Client: The target is Hfq, an RNA chaperone from Bacillus. Its sequence, possibly a single domain, is: MGRNVMELQTKILDEIMNSKKEIELILVNGFRMKGTIEGHDKFSIVFKSNGNQQMIFKHAISTIVR

The site lies mostly on its strands and partly on loops. The starting binder is an antibody Fv: VH: QVQLQESGAGLVKPSETLSLTCGVAGGSISGYFWSWIRQPPGKGLEWIGEIYGSDNIFYNPSLKSRVTISVDTSKSQFSLKLSSVTAADTAVYYCARGGGEGISSVAFDYWGQGTLVTVSS VL: DIQMTQSPSILSASVGDRVTITCRASQSIFDMLAWYQQKPGKAPTLVIYDASKLASGVPSRFSGTESGTEFTLTISSLQPDDFATYYCQQGQLVPFTFGQGTKLEIK

Computed backbone of the complex, before any changes:
Amino acid sequence: MGRNVMELQTKILDEIMNSKKEIELILVNGFRMKGTIEGHDKFSIVFKSNGNQQMIFKHAISTIVR
Amino acid sequence: QVQLQESGAGLVKPSETLSLTCGVAGGSISGYFWSWIRQPPGKGLEWIGEIYGSDNIFYNPSLKSRVTISVDTSKSQFSLKLSSVTAADTAVYYCARGGGEGISSVAFDYWGQGTLVTVSS
Amino acid sequence: DIQMTQSPSILSASVGDRVTITCRASQSIFDMLAWYQQKPGKAPTLVIYDASKLASGVPSRFSGTESGTEFTLTISSLQPDDFATYYCQQGQLVPFTFGQGTKLEIK
Repeated sequence: MGRNVMELQTKILDEIMNSKKEIELILVNGFRMKGTIEGHDKFSIVFKSNGNQQMIFKHAISTIVR
Repeated sequence: QVQLQESGAGLVKPSETLSLTCGVAGGSISGYFWSWIRQPPGKGLEWIGEIYGSDNIFYNPSLKSRVTISVDTSKSQFSLKLSSVTAADTAVYYCARGGGEGISSVAFDYWGQGTLVTVSS
Repeated sequence: DIQMTQSPSILSASVGDRVTITCRASQSIFDMLAWYQQKPGKAPTLVIYDASKLASGVPSRFSGTESGTEFTLTISSLQPDDFATYYCQQGQLVPFTFGQGTKLEIK
């Protein structure tokens, strides 16, 4: 198999995380969140919003707005 | 600088399809959230739905089975189709932009002038 | 759906007055609240976004505050140009919803 999109996703998530900038998540149910990406792995991100950290599975994310 | 303008038929017969287009001038269509919002005469505002890119779409559940929103980037336009209309769909229809520079995706910083669509037999 | 309840429905005031309009959300929306001004026959225009941030070109006499699920739009010294209907709008969860409006009448 050739290279896949996982390398690009990892690079983008690392850039967002390292920037420490507040970003906006839009979940697939239309719920909006503002916060920072604190970590990520193959299936999930750790997102800090309103003083709380939570794990969000990537399949629940519709859009990341940088 | 950015200007939005609604266009389409102002009179639609019951059971037919309302079709509007919003032209976007003076700015990019890519990278922003584009909404349709309506206001029945003398009443408040109702959000119809939004599109981001070509495939990130949310519709108001109250209209879900009748609404289609789409984007044509080559023409700098986005469109609304609302099927099976009744008198309850008579309203001023606005197009609006969300996610302007420095503001969140959920605040509408540019609006079209609005176009009245009357559903009348 | 998140319901937005505005008060008062109609507010009469004189030029120079400090006026406040309130909006209550039926559940937490954090700071995802916008205020719009609408004049008769015109489209709404953005006044406040993120509960308290002034939109571009809006006079500094406008301000927004939040406390829990209650949001307030304040005009510190009312001007003739401020006669309009004001709407709040939540952006926390689709469908996005608006308050029913407050008509600000200048005596």

How should I read the comparisons?

Consultant: Structures and binding outcomes alike are computed, with no experiment behind them. Each variant is compared with the baseline, the best design so far. Numbering is sequential along each chain rather than following an antibody scheme.

Client: Is the variant with heavy-chain Val106Ile and light-chain Phe30Tyr and Leu93Gln predicted to bind worse than the start?

Consultant: No, better, and it becomes the baseline. In CDR-H3, heavy-chain Val106 only grazes target Glu24 and Arg32, whereas the larger isoleucine rests against Arg32, which also gains a hydrogen bond from heavy-chain Ser105. Light-chain positions 30 and 93 still lie against target Asn50 and Phe31, respectively. No single replacement can take the credit.

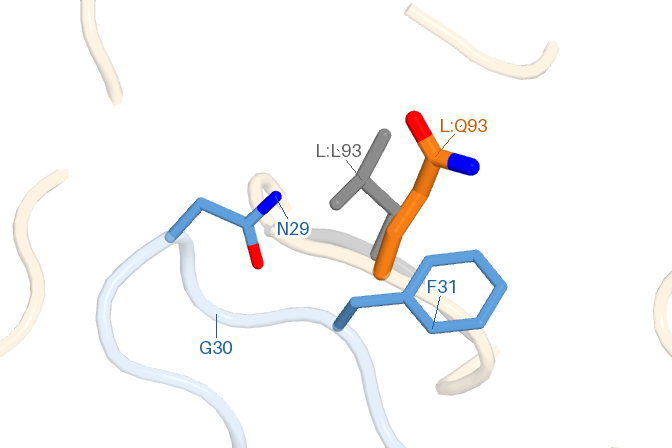
Light-chain Leu93Gln near target Asn29, Gly30 and Phe31, with the old side chain gray, the new one orange and target residues blue. In every panel, a dashed line is a polar contact in that particular model; the text counts only contacts that most of the models share.

Client: Should light-chain Asp50Glu count as a predicted gain in binding?

Consultant: No, as a loss. Either acid at this CDR-L2 position forms a salt bridge with target Lys34, but the variant loses the hydrogen bond from heavy-chain Ser105 to target Arg32. Accommodating the longer side chain may shift the interface.

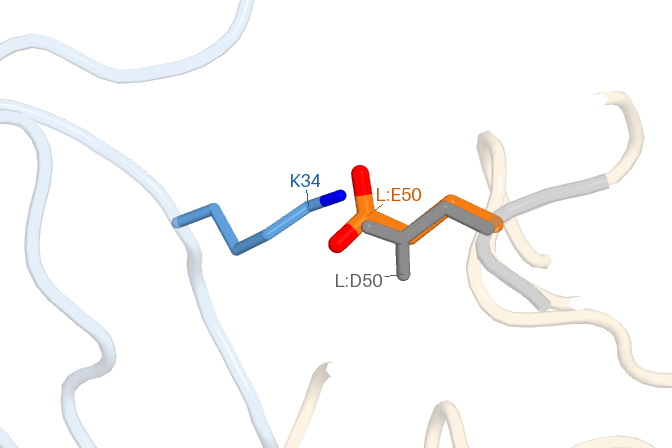
Light-chain Asp50Glu beside target Lys34.

Client: Does heavy-chain Ser105Asn undermine what the baseline does well?

Consultant: Yes, severely, in the prediction. The serine hydrogen-bonds to target Glu24 and Arg32, and its backbone also bonds to Glu24. With asparagine, no reliable binding arrangement emerges. This spot may need a small hydroxyl side chain.

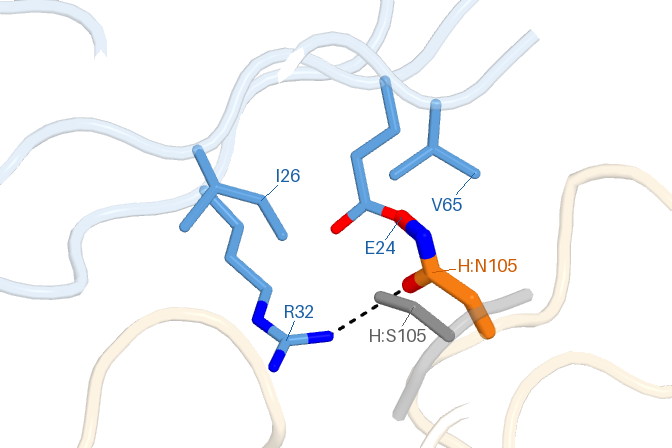
Heavy-chain Ser105Asn among target Glu24, Ile26, Arg32 and Val65.

Client: Do light-chain Asp31Gln and Gly91Tyr strengthen or weaken the complex?

Consultant: They are predicted to weaken it greatly. Light-chain Asp31 in CDR-L1 makes a salt bridge with target Lys34, while light-chain Gly91 in CDR-L3 just brushes target Arg32. The variant cannot be placed with confidence, and either the lost charge or the added bulk could be responsible.

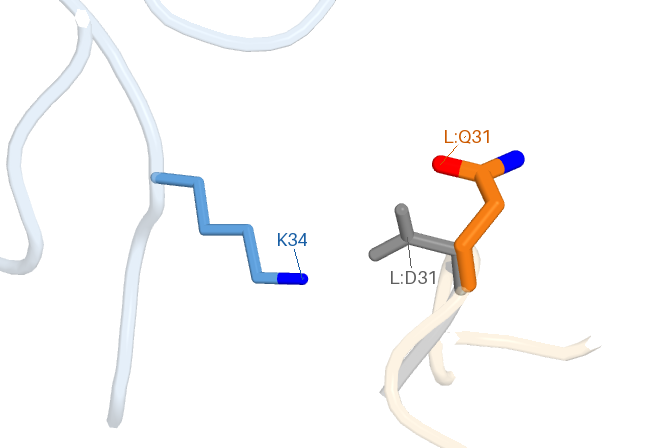
Light-chain Asp31Gln near target Lys34, overlaid on the baseline pose.

Client: Do heavy-chain Glu50Arg and Tyr52Phe, with light-chain Asp50Glu, strengthen the binder's hold?

Consultant: No, predicted binding gets far weaker, with no dependable pose. In the baseline's CDR-H2, heavy-chain Glu50 pairs with target Arg32 and heavy-chain Tyr52 leans on target Thr63. Facing one arginine with another is plausibly repulsive, although the light-chain replacement is already unfavorable alone.

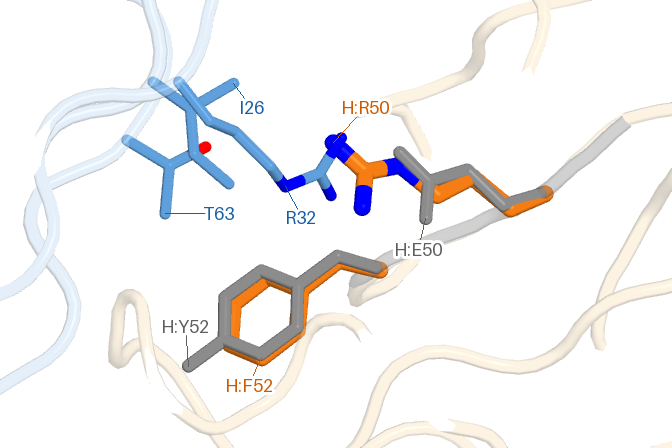
Heavy-chain Tyr52Phe and Glu50Arg near target Ile26, Arg32 and Thr63, overlaid on the baseline pose.

Client: Is the light-chain Met32Phe variant expected to bind worse than the baseline?

Consultant: No, better, so it is carried forward. This CDR-L1 methionine lies across target Arg32, Met33 and Lys34. Phenylalanine keeps those contacts and reaches target Glu24, while light-chain Asp31 settles against target Lys34. A flat, rigid ring probably suits the long aliphatic stems of arginine and lysine.

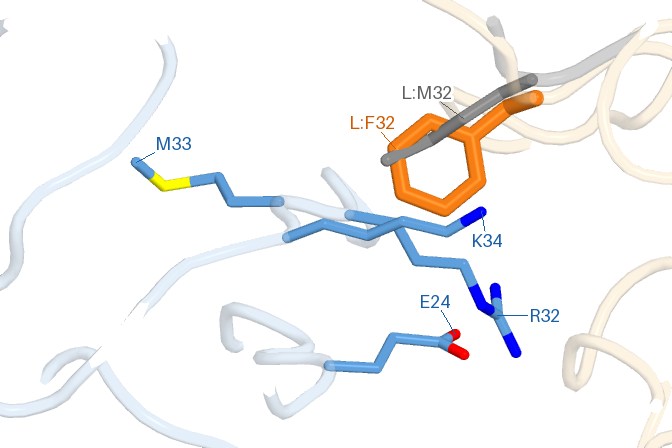
Light-chain Met32Phe with target Glu24, Arg32, Met33 and Lys34.

Client: Would you call heavy-chain Ser105Ala with light-chain Phe32Trp a gain-of-binding variant?

Consultant: No, it shows a large predicted loss. Alanine lacks the hydroxyl that serves target Glu24 and Arg32, and tryptophan puts a bigger ring beside those same residues. No trustworthy pose results, and this pair alone cannot separate the two effects.

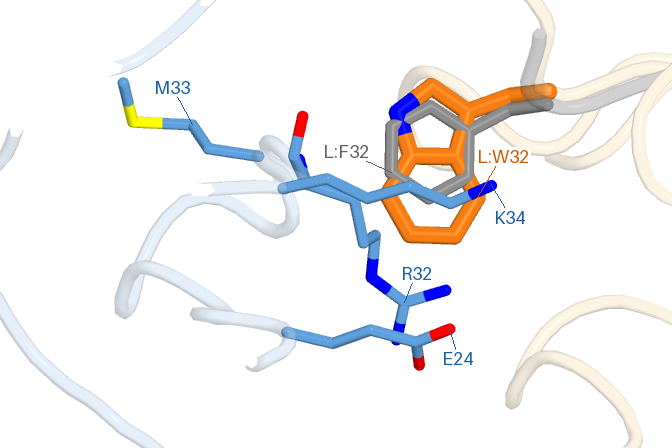
Light-chain Phe32Trp with target Glu24, Arg32, Met33 and Lys34.

Client: Does heavy-chain Ile106Ser undercut the baseline?

Consultant: No, it keeps pace in the prediction, though it is not adopted. Serine scarcely reaches target Arg32, where isoleucine sits snugly, and light-chain Phe32 loses touch with target Glu24. A new hydrogen bond from heavy-chain Asn56 to target Thr63 may compensate.

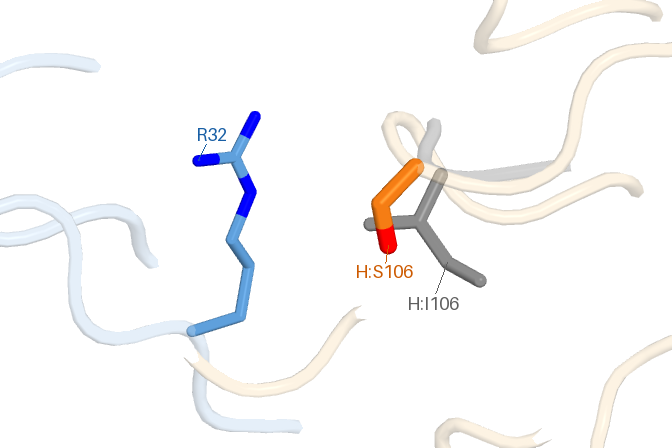
Heavy-chain Ile106Ser beside target Arg32.

Client: Does light-chain Asp31Gln alone strengthen or weaken the complex?

Consultant: It sharply weakens the modelled complex, leaving the pose uncertain. Aspartate both rests against target Lys34 and pairs with its charge. Neutral glutamine cannot form that salt bridge, which suggests the charge matters. This replacement could by itself explain the earlier loss alongside light-chain Gly91Tyr.

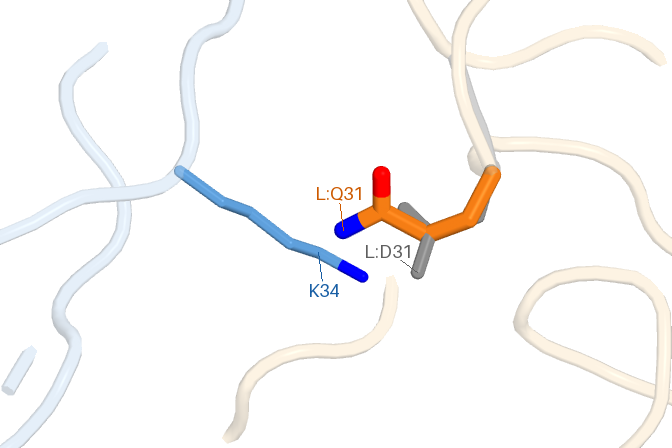
Light-chain Asp31Gln beside target Lys34, superimposed on the baseline pose.

Client: Does heavy-chain Ile106Ser with light-chain Asp31Asn and Gln92Arg tighten the hold?

Consultant: No, binding is predicted to be much weaker, and no convincing pose appears. The heavy-chain replacement is neutral alone, so suspicion falls on the others. Asparagine removes the charge facing target Lys34. Arginine brings a positive charge to CDR-L3, where light-chain Gln92 hydrogen-bonds to the backbone of target Arg32.

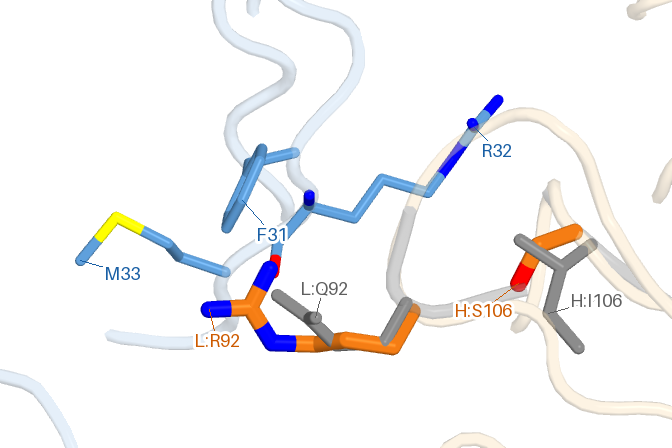
Light-chain Gln92Arg and heavy-chain Ile106Ser near target Phe31, Arg32 and Met33, overlaid on the baseline pose.

Client: Is the variant with light-chain Phe32Asp and Val94Asn a worse predicted binder than the baseline?

Consultant: Yes, far worse. The phenylalanine covers target Glu24 and Arg32 through Lys34, and the CDR-L3 valine sits on target Gly30. The variant's contacts cannot be established, but making both nonpolar side chains polar probably sacrifices that close fit.

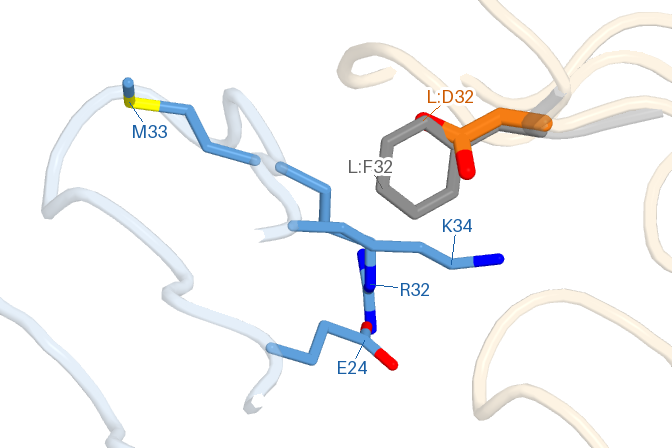
Light-chain Phe32Asp near target Glu24, Arg32, Met33 and Lys34, superimposed on the baseline pose.

Client: Should heavy-chain Ser104Thr with light-chain Tyr30Arg be considered a gain?

Consultant: No, computed binding falls steeply, and the binder sits differently. Light-chain position 30 leaves target Asn50 and hydrogen-bonds to target Ser62 and the backbone of Val28. Heavy-chain position 104 moves its glancing contact from target Glu24 to Asn29. The new bonds apparently do not make up for the altered pose.

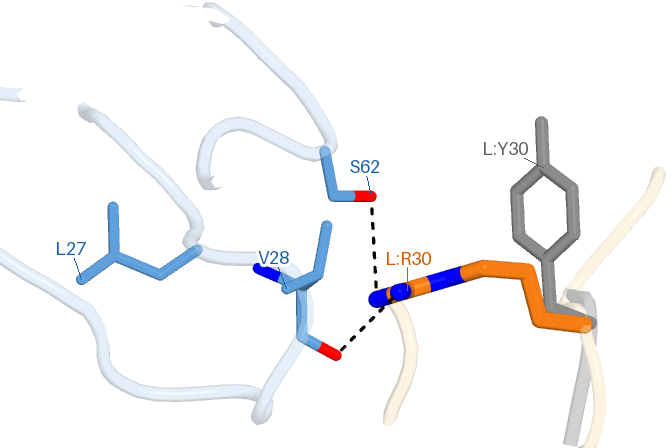
Light-chain Tyr30Arg near target Leu27, Val28 and Ser62, with the old binder laid onto the new pose.

Client: Do heavy-chain Ile106Ser and light-chain Tyr30Asp undermine the baseline's strengths?

Consultant: No, they are predicted to build on them, and both enter the baseline. Aspartate hydrogen-bonds to target Asn50, where tyrosine simply rests against it, while serine again loosens contact with target Arg32. Heavy-chain Asn56 bonds to target Thr63 and light-chain Gln92 meets target Phe31, though heavy-chain Phe58 leaves target Ile26. Since the serine alone is neutral, the aspartate likely supplies the gain, at least in this pairing.

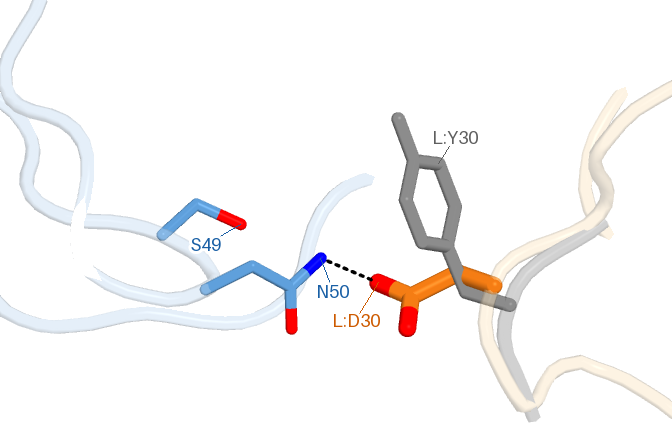
Light-chain Tyr30Asp beside target Ser49 and Asn50.

Client: Do heavy-chain Phe33Tyr and Ser104Asn, with light-chain Asp31Glu, make the complex stronger or weaker?

Consultant: Weaker, by prediction. In CDR-H1, heavy-chain position 33 keeps target Ile26 but trades Val65 for contact and a hydrogen bond with Thr63. Heavy-chain position 104 remains peripheral. Light-chain Glu31 loses the bridge to target Lys34 and lies near the like charge of target Glu22. Light-chain Lys53 also approaches target Lys34, and light-chain Val94 leaves target Gly30. Poorer charge pairing is a plausible cause.

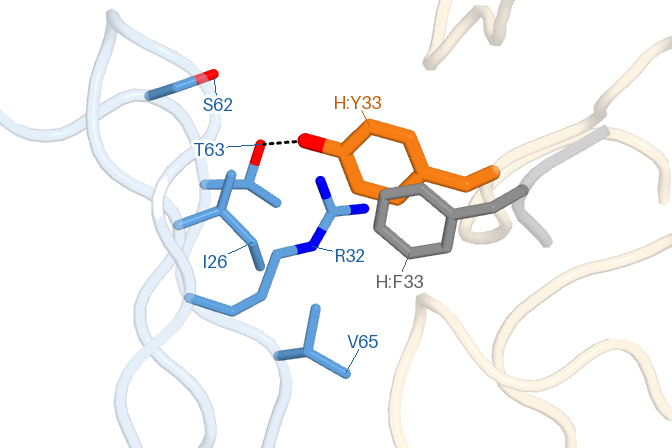
Heavy-chain Phe33Tyr among target Ile26, Arg32, Ser62, Thr63 and Val65.

Client: Does heavy-chain Tyr52Phe with light-chain Asp30Phe and Gln92Arg strengthen the grip?

Consultant: No, the predicted grip is far weaker. Light-chain Phe30 touches target Asn50 without the hydrogen bond, while the other two replaced positions keep their contacts. Heavy-chain Phe33 loses target Val65, and heavy-chain Phe58 exchanges target Asn29 for Ile26. These modest changes do not fully explain so large a drop.

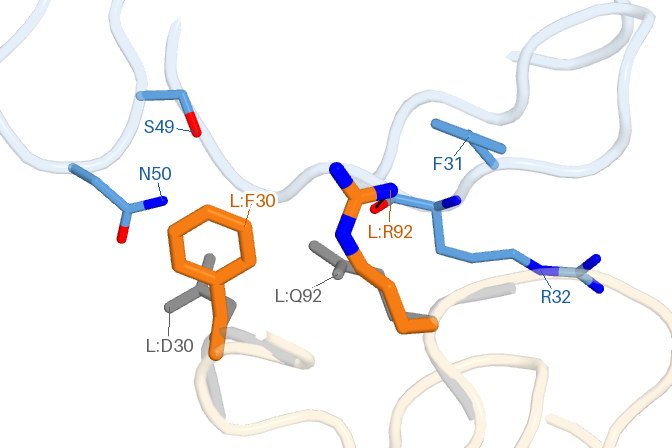
Light-chain Gln92Arg and Asp30Phe with target Phe31, Arg32, Ser49 and Asn50.

Client: Is light-chain Phe32Trp alone predicted to bind worse than the baseline?

Consultant: No, they are comparable, and phenylalanine stays. Tryptophan covers target Arg32 through Lys34 and adds Glu24. Heavy-chain Phe58 and Ser106 gain contact with target Ile26 and Arg32, respectively, but light-chain Gln92 loses a hydrogen bond to that arginine's backbone. This tolerance points to heavy-chain Ser105Ala as the problem in the earlier pair, although the baseline differs.

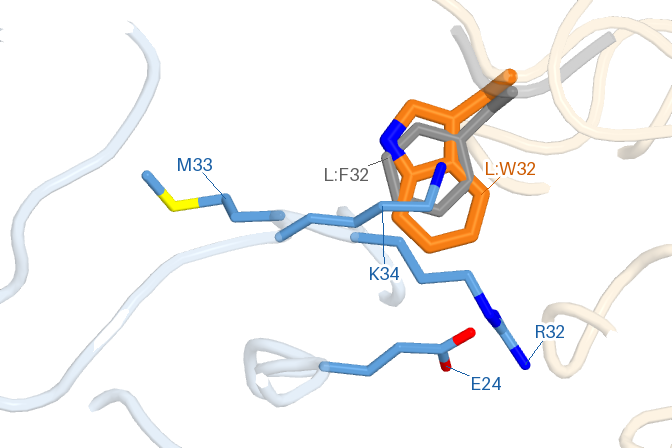
Light-chain Phe32Trp beside target Glu24, Arg32, Met33 and Lys34.

Client: Do heavy-chain Tyr52Ile and Ser105Tyr, with light-chain Phe32Met, amount to a gain in binding?

Consultant: No, to a large predicted loss. Heavy-chain Tyr105 lies against target Val65, giving up the hydrogen bonds to Glu24 and Arg32, and heavy-chain Ile52 only skims target Ile26 and Thr63. Methionine keeps the ring's contacts, but light-chain Asp30 loses its bond to target Asn50, and heavy-chain Phe58 leaves target Val28 and Asn29. Losing the serine probably contributes, though its share is not isolated.

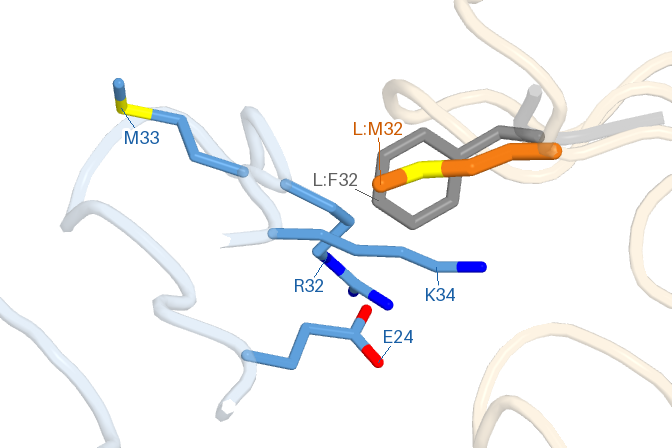
Light-chain Phe32Met with target Glu24, Arg32, Met33 and Lys34.

Client: Which design ranks best overall?

Consultant: The one that differs from the start by heavy-chain Val106Ser and light-chain Phe30Asp, Met32Phe and Leu93Gln. It is predicted to bind far better than the start, with moderate confidence in its interface. Its sequence is: VH: QVQLQESGAGLVKPSETLSLTCGVAGGSISGYFWSWIRQPPGKGLEWIGEIYGSDNIFYNPSLKSRVTISVDTSKSQFSLKLSSVTAADTAVYYCARGGGEGISSSAFDYWGQGTLVTVSS VL: DIQMTQSPSILSASVGDRVTITCRASQSIDDFLAWYQQKPGKAPTLVIYDASKLASGVPSRFSGTESGTEFTLTISSLQPDDFATYYCQQGQQVPFTFGQGTKLEIK

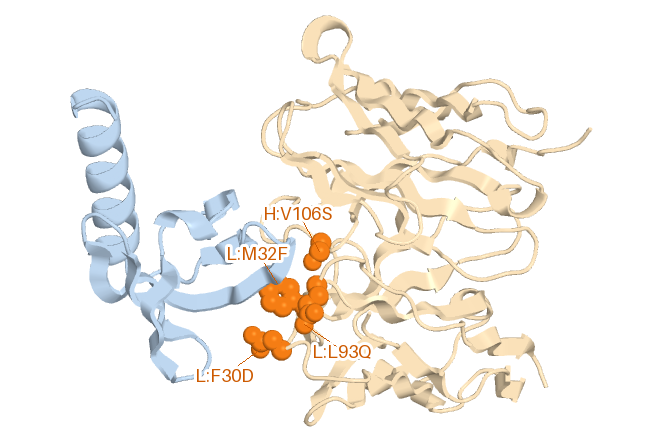
The whole final complex, with the target pale blue, the binder pale orange and side chains that differ from the start as orange spheres.

Client: What does this target want from a binder?

Consultant: The predictions favor acids facing its basic residues: heavy-chain Glu50 at target Arg32, and light-chain Asp31 and Asp50 at target Lys34, where the shorter aspartate appears preferable. They also favor a small hydroxyl at heavy-chain 105 for target Glu24 and Arg32, an aromatic ring at light-chain 32 over target Arg32 through Lys34, and aspartate at light-chain 30 for target Asn50.

Around that core, the best model has heavy-chain Phe33, Tyr52 and Phe58 covering target Ile26, Val28 through Gly30, Thr63 and Val65. Light-chain Gln92 bonds to the target backbone, with light-chain Val94 and Phe96 supplying nonpolar contact. These positions are never varied alone, so their needs are less certain. Heavy-chain 106 accepts either isoleucine or serine.

The predictions argue against neutralizing or lengthening the acids at target Lys34, or replacing heavy-chain Ser105. Every variant that adds an arginine also fares much worse, as does the one with an acid at light-chain 32, though always in company with other replacements.